The starting design is a 112-residue nanobody that sits against a largely helical surface of Protein FAM33A from Caerostris. All structures and binding effects described here are inferred by computation, not observed in experiments.

Target sequence: MYKNRKRNFQHLVQLIEEIESTFLYASNSFDCLRQELNAHTSLDPEKLTACDCRVREQDSKTLLKVLQEHRKMTEELKELCKMIVCEVKDYNHPALLNRQKDINLKITELLDNLSHEELQVDQYQIKLFRQISSTIAKSE

Starting nanobody: EVQLVESGGGLVQAGGSLRLSCVASGIDVDEDLMAWYRQPPGNERDWVATIFKSLKLYADSVKGRFTVSRDNAKNTLYLQMNSLEPEDTATYYCWDSDNDIWGQGTLVTVSS

Residues are numbered sequentially along each chain, not by an antibody scheme. The binder's L33 in CDR1 and F52 in CDR2 cover the target's hydrophobic L80 and M83, while CDR2 residues K53, S54 and L55 gather around target E76. Binder Y37 and W47 in the framework meet target H11, and W95 in CDR3 rests against target R7. Each candidate is compared with the reference, the best design so far.

The first candidate carries D32→H, at a CDR1 position with no lasting target contact. Binding-wise, the variant is predicted to be improved, and it becomes the reference. H32 makes no lasting contact either, but binder R45 gains a backbone hydrogen bond with target H11, and binder L55 reaches target L80. The benefit therefore appears to be indirect.

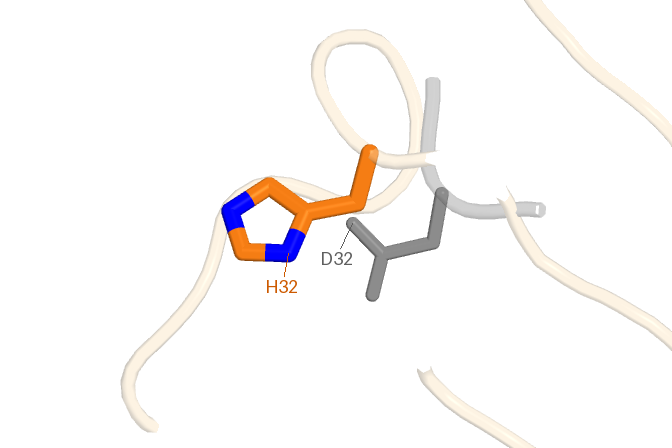
D32→H, with the old side chain gray and the new one orange; target residues, blue in close-ups, are too distant to be drawn here. Only one of the repeated predictions is pictured each time, with dashes for its possible hydrogen bonds; the description keeps to bonds found in a majority of the models.

D98→Q changes a CDR3 aspartate that only grazes target M83. Carrying it, the binder is predicted to bind worse than the reference, so D98 stays. The glutamine does settle against M83, and the contacts do not explain the decline.

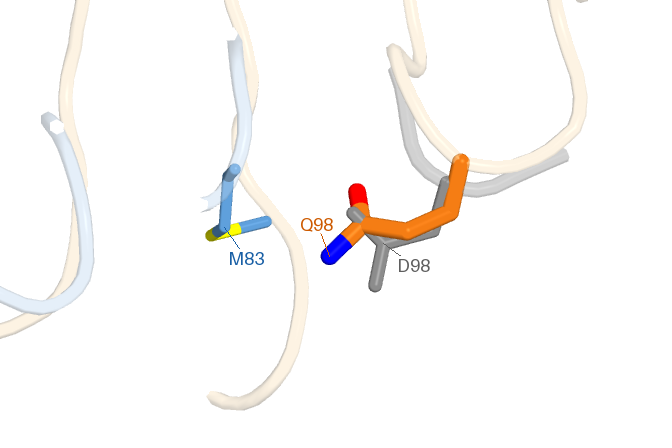
D98→Q beside target M83.

Next comes K53→V + Y58→R + D98→S + D100→S. In CDR2, K53 lies against target E76 and forms a salt bridge with E79, while Y58 brushes target E18. In CDR3, D98 skims target M83, and D100 skims target N4 and R5. The predicted affinity shows a steep decline from the reference, and the set is dropped. The binder can no longer be placed reliably. Losing the salt bridge may contribute, but the mutations cannot be judged separately.

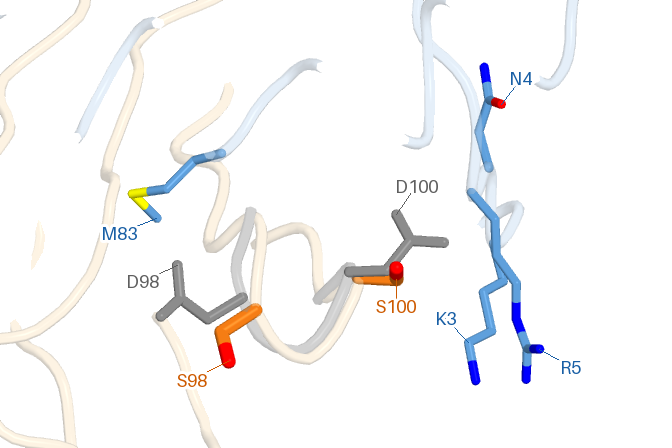
D100→S and D98→S laid onto the earlier design's pose, with target K3, N4, R5 and M83.

L33→K + F52→Y + S54→T + L55→P alters CDR1 and CDR2 together. Binder L33 and F52 cover target L80 and M83, S54 hydrogen-bonds to target E76, and L55 touches target E76, L77 and L80. From what the model says, this combination likely diminishes binding greatly, and it is discarded. No dependable pose emerges. A charge on a hydrophobic patch and a proline constraining the loop are both plausible causes.

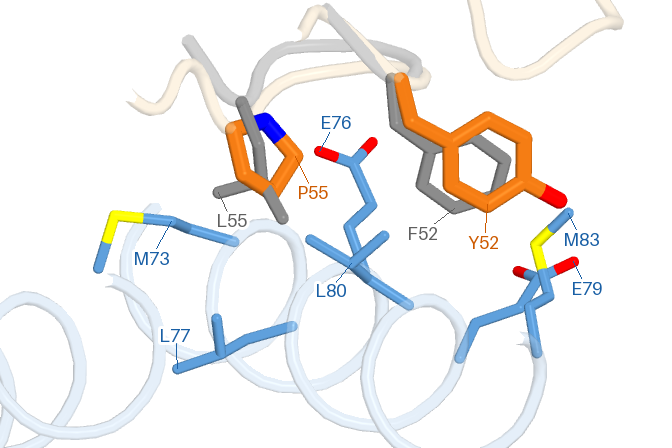
F52→Y and L55→P laid onto the earlier design's pose, with target M73, E76, L77, E79, L80 and M83.

In D28→T + M34→L + L57→M + S97→F, the two CDR1 residues have no stable target contact, L57 in CDR2 leans on target E18, and S97 in CDR3 just reaches target R7. Binding-wise, the variant is computed to be improved, and all four mutations enter the reference.

The pose shifts. F97 nestles among target L12, L15, M83, I84 and E87, and M57 spans target E18 and L80, while T28 and L34 still make no lasting contact. Binder L33 gains target L15, and binder W47 and T50 hydrogen-bond to target E18. In exchange, binder R45 and W47 lose their contacts with target H11, and binder L55 leaves target L80. An aromatic ring filling a mostly hydrophobic site is an attractive explanation, although this candidate alone cannot assign the credit.

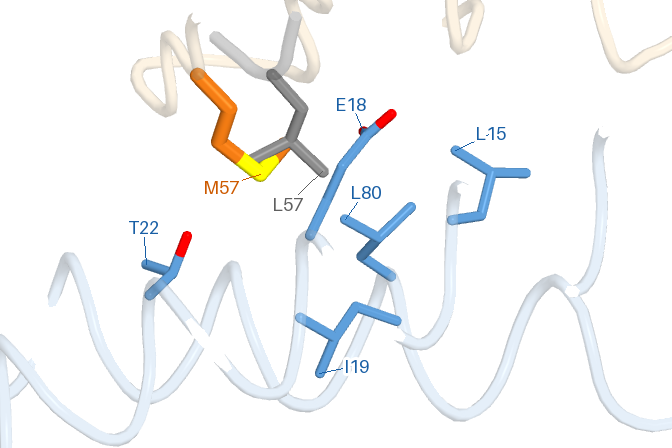
L57→M with target L15, E18, I19, T22 and L80.

L33→R replaces the CDR1 leucine that now touches target L15, L80 and M83. Carrying it, the binder is expected to bind far worse than the reference, and L33 is kept. The model finds no convincing placement, probably because a long, charged side chain is costly to bury among these nonpolar residues.

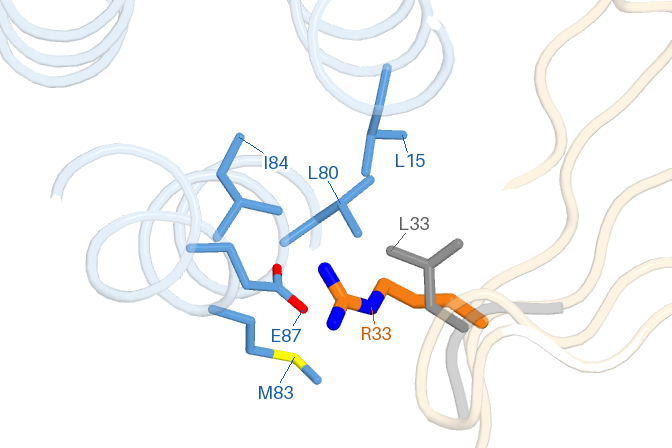
L33→R with target L15, L80, M83, I84 and E87.

M57→L restores the original CDR2 residue where methionine contacts target E18 and L80. The computed affinity falls far below that of the reference, so M57 remains. Leucine keeps E18 but misses L80, and the pose shifts. Binder L33 loses target L15, and the hydrogen bonds from binder W47 and T50 to target E18 disappear. This reversion isolates position 57 and suggests that methionine's longer, unbranched chain helps hold the surrounding interface in place.

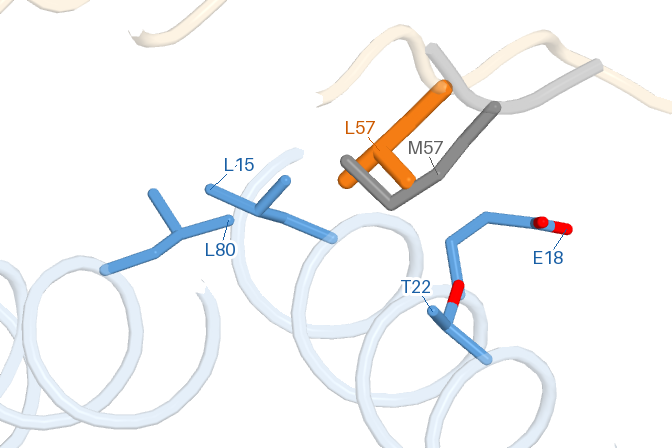
M57→L with target L15, E18, T22 and L80.

K53→Y + S54→H + L55→V + D100→N changes the CDR2 stretch that engages target M73, E76, L77 and E79, along with a CDR3 aspartate that now hydrogen-bonds to target N8. According to the model, the set likely weakens binding severely, and it is not retained. With no trustworthy pose, the cause is uncertain, though replacing three neighbouring contact residues may disrupt the fit of CDR2.

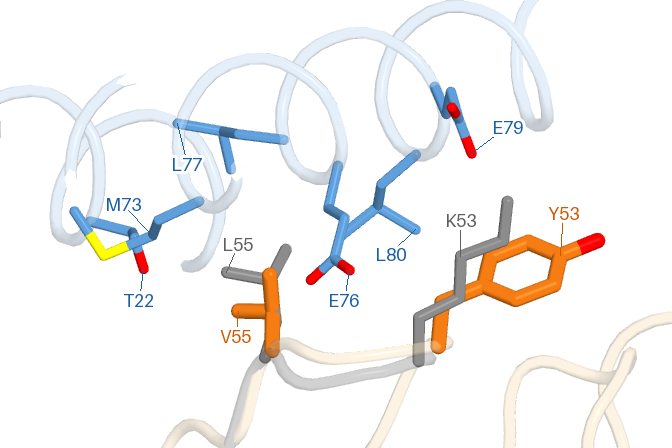
L55→V and K53→Y laid onto the earlier design's pose, with target T22, M73, E76, L77, E79 and L80.

L33→M puts a different hydrophobic residue where the CDR1 leucine meets target L15, L80 and M83. Binding-wise, the variant is predicted to be strongly impaired, and the reference stands. Methionine holds L15 and L80 but loses M83. Binder W47 and T50 lose their hydrogen bonds to target E18, binder D60 brings its negative charge near that glutamate, and binder W95 parts from target L15. Position 33 seems to need leucine's shape as well as its hydrophobicity.

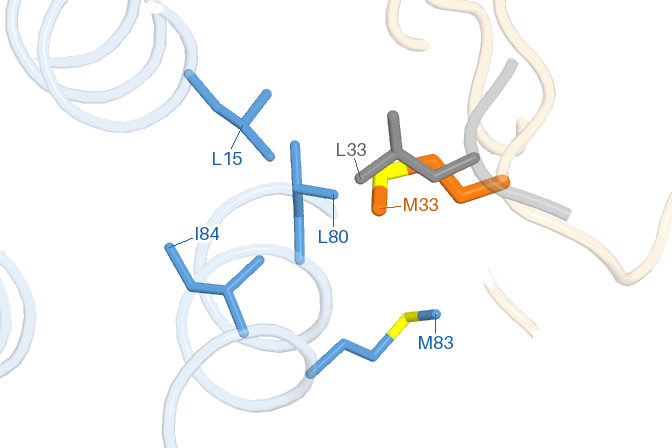
L33→M with target L15, L80, M83 and I84.

Another candidate combines F52→W + S54→G + L55→I + D100→Q. In CDR2, F52 lies against target E79, L80 and M83, S54 hydrogen-bonds to target E76, and L55 touches target M73, E76 and L77. D100 in CDR3 bonds to target N8. Carrying these mutations, the binder is modelled as binding far worse than the reference, and none is kept. Its position on the target is unresolved. The bulkier ring or the missing serine hydroxyl could be responsible, as could either of the other changes.

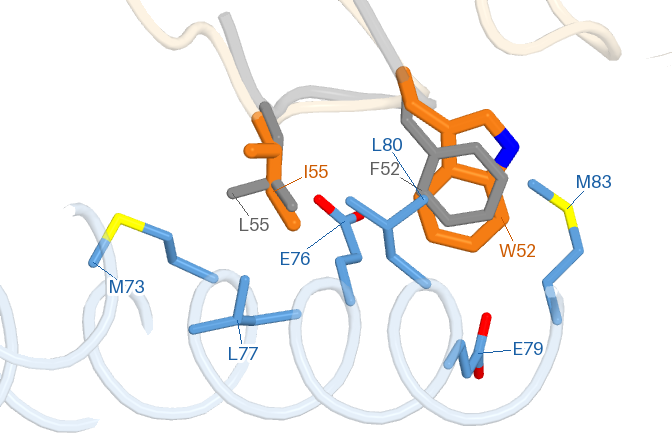
F52→W and L55→I with target M73, E76, L77, E79, L80 and M83.

D100→S changes only the CDR3 aspartate that hydrogen-bonds to target N8. The predicted affinity drops sharply from the reference, so D100 stays. Serine makes only glancing contact with N8, and binder W95 loses target L15. The shorter, neutral side chain may leave CDR3 less well anchored. The three earlier combinations that replace D100 may share this cost.

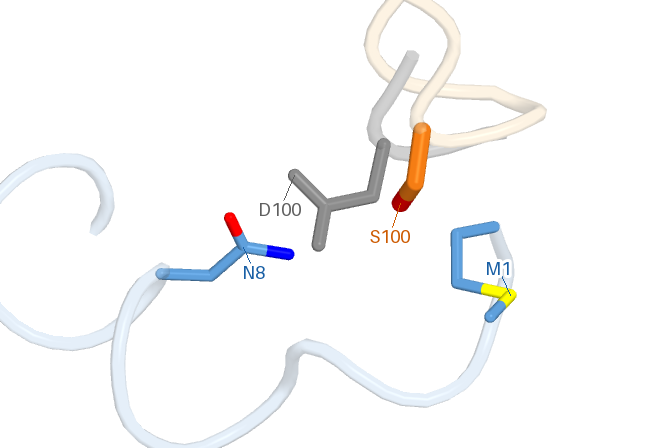
D100→S with target M1 and N8.

K53→Y replaces the CDR2 lysine that rests on target E76 and pairs with E79. From what the model says, it likely diminishes binding, and the lysine is retained. Tyrosine preserves the E76 contact but cannot form the salt bridge, which suggests that positive charge matters beside these glutamates.

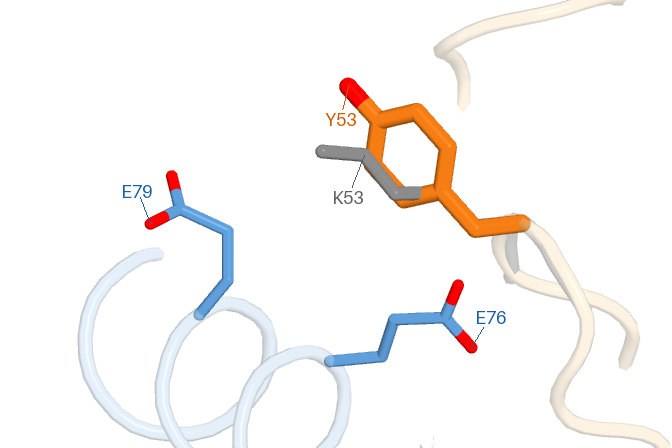
K53→Y with target E76 and E79.

S54→N changes the adjacent serine, which makes both backbone and side-chain hydrogen bonds with target E76. Binding-wise, the variant is predicted to be essentially unchanged, and the reference keeps S54. Asparagine preserves those bonds and adds contact with target M73. The hydrogen bonding seems to be what counts here, with little to gain from the extra contact.

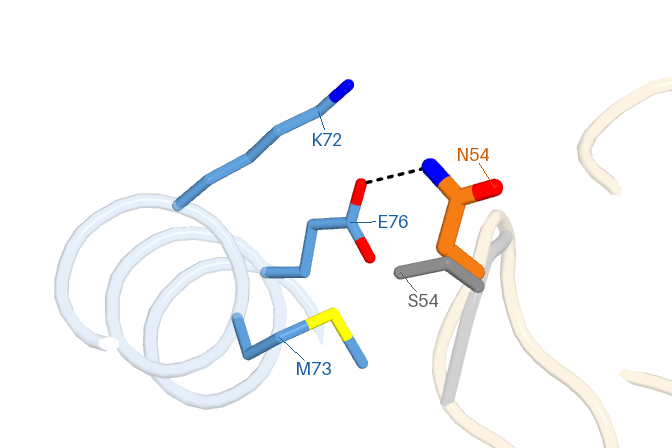
S54→N with target K72, M73 and E76.

D98→Q is now made in the current reference, where the CDR3 aspartate still only brushes target M83. Carrying it, the binder is predicted to bind better, and this candidate becomes the reference. Q98 lies against M83 as before, but also makes a backbone hydrogen bond with target R7. Binder F97 gains a backbone bond to R7 too, and binder D100 settles against that arginine. The same mutation is unfavourable in the earlier background, so its value probably depends on the intervening mutations and the shifted pose.

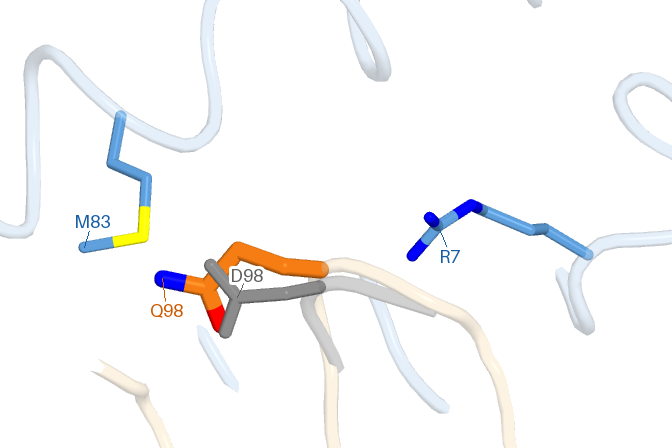
D98→Q with target R7 and M83.

F97→I replaces the CDR3 phenylalanine that contacts target L12, L15, M83, I84 and E87 and shares a backbone bond with R7. The computed affinity declines from the reference, and F97 stays. Of those partners, isoleucine retains only L15. Binder W95, D100 and W102 also lose target L15, R7 and H11, respectively. The smaller, branched side chain apparently cannot span the site.

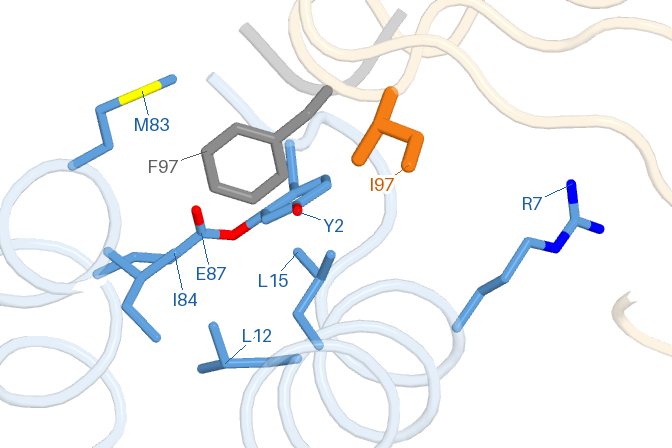
F97→I with target Y2, R7, L12, L15, M83, I84 and E87.

F97→L substitutes another aliphatic residue for the ring in that same mostly hydrophobic site. By the model's account, it likely diminishes binding greatly, and the reference is unchanged. Leucine only skims target L15 and I84, binder L33 loses target M83, and binder D100 leaves target R7. Binder Y37 gains a hydrogen bond to target H11, but binder R45 approaches the similarly charged R7. Together, the two substitutions suggest that this site needs the reach and flat shape of the ring.

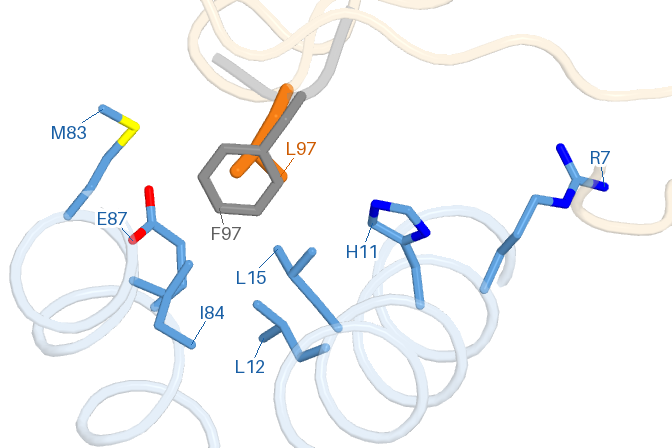
F97→L with target R7, H11, L12, L15, M83, I84 and E87.

The best design overall carries D28→T + D32→H + M34→L + L57→M + S97→F + D98→Q. It is predicted to bind far better than the starting nanobody, and its interface is modelled with moderate confidence.

Final nanobody: EVQLVESGGGLVQAGGSLRLSCVASGITVDEHLLAWYRQPPGNERDWVATIFKSLKMYADSVKGRFTVSRDNAKNTLYLQMNSLEPEDTATYYCWDFQNDIWGQGTLVTVSS

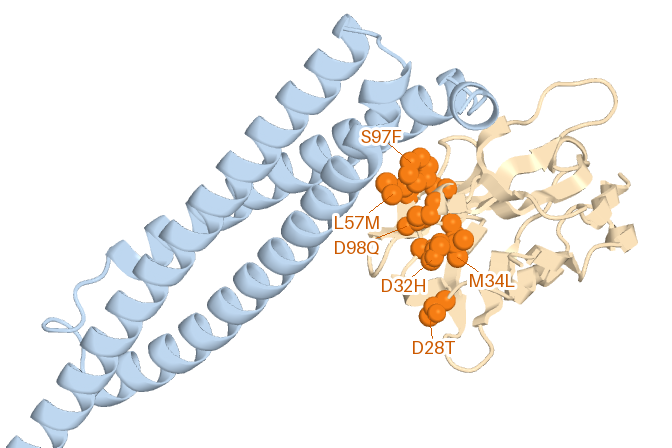
The whole final complex, with the target pale blue, the binder pale orange and the side chains that differ from the start as orange spheres.

Against this target, the predictions favor a binder that closely fits the hydrophobic surface formed by target L12, L15, L80, M83 and I84. Among the residues tried, that means aromatic phenylalanine at binder position 97, leucine at 33 and the longer, flexible methionine at 57. Binder F52 and L55 extend the nonpolar contact, though neither is tested alone.

Around that core, the predictions favor matched polar partners: a positive K53 for target E79, serine or asparagine at 54 to hydrogen-bond with target E76, and a pose that lets binder W47 and T50 bond to target E18. In CDR3, they favor aspartate at 100 and, in the shifted pose, glutamine at 98, both engaging target R7. They argue against a positive charge at 33, a smaller aliphatic residue at 97, loss of the salt bridge at 53, and replacing several CDR2 contact residues at once. Even exchanging leucine and methionine at 33 or 57 carries a large predicted cost, so a side chain's shape needs as much attention as its hydrophobicity.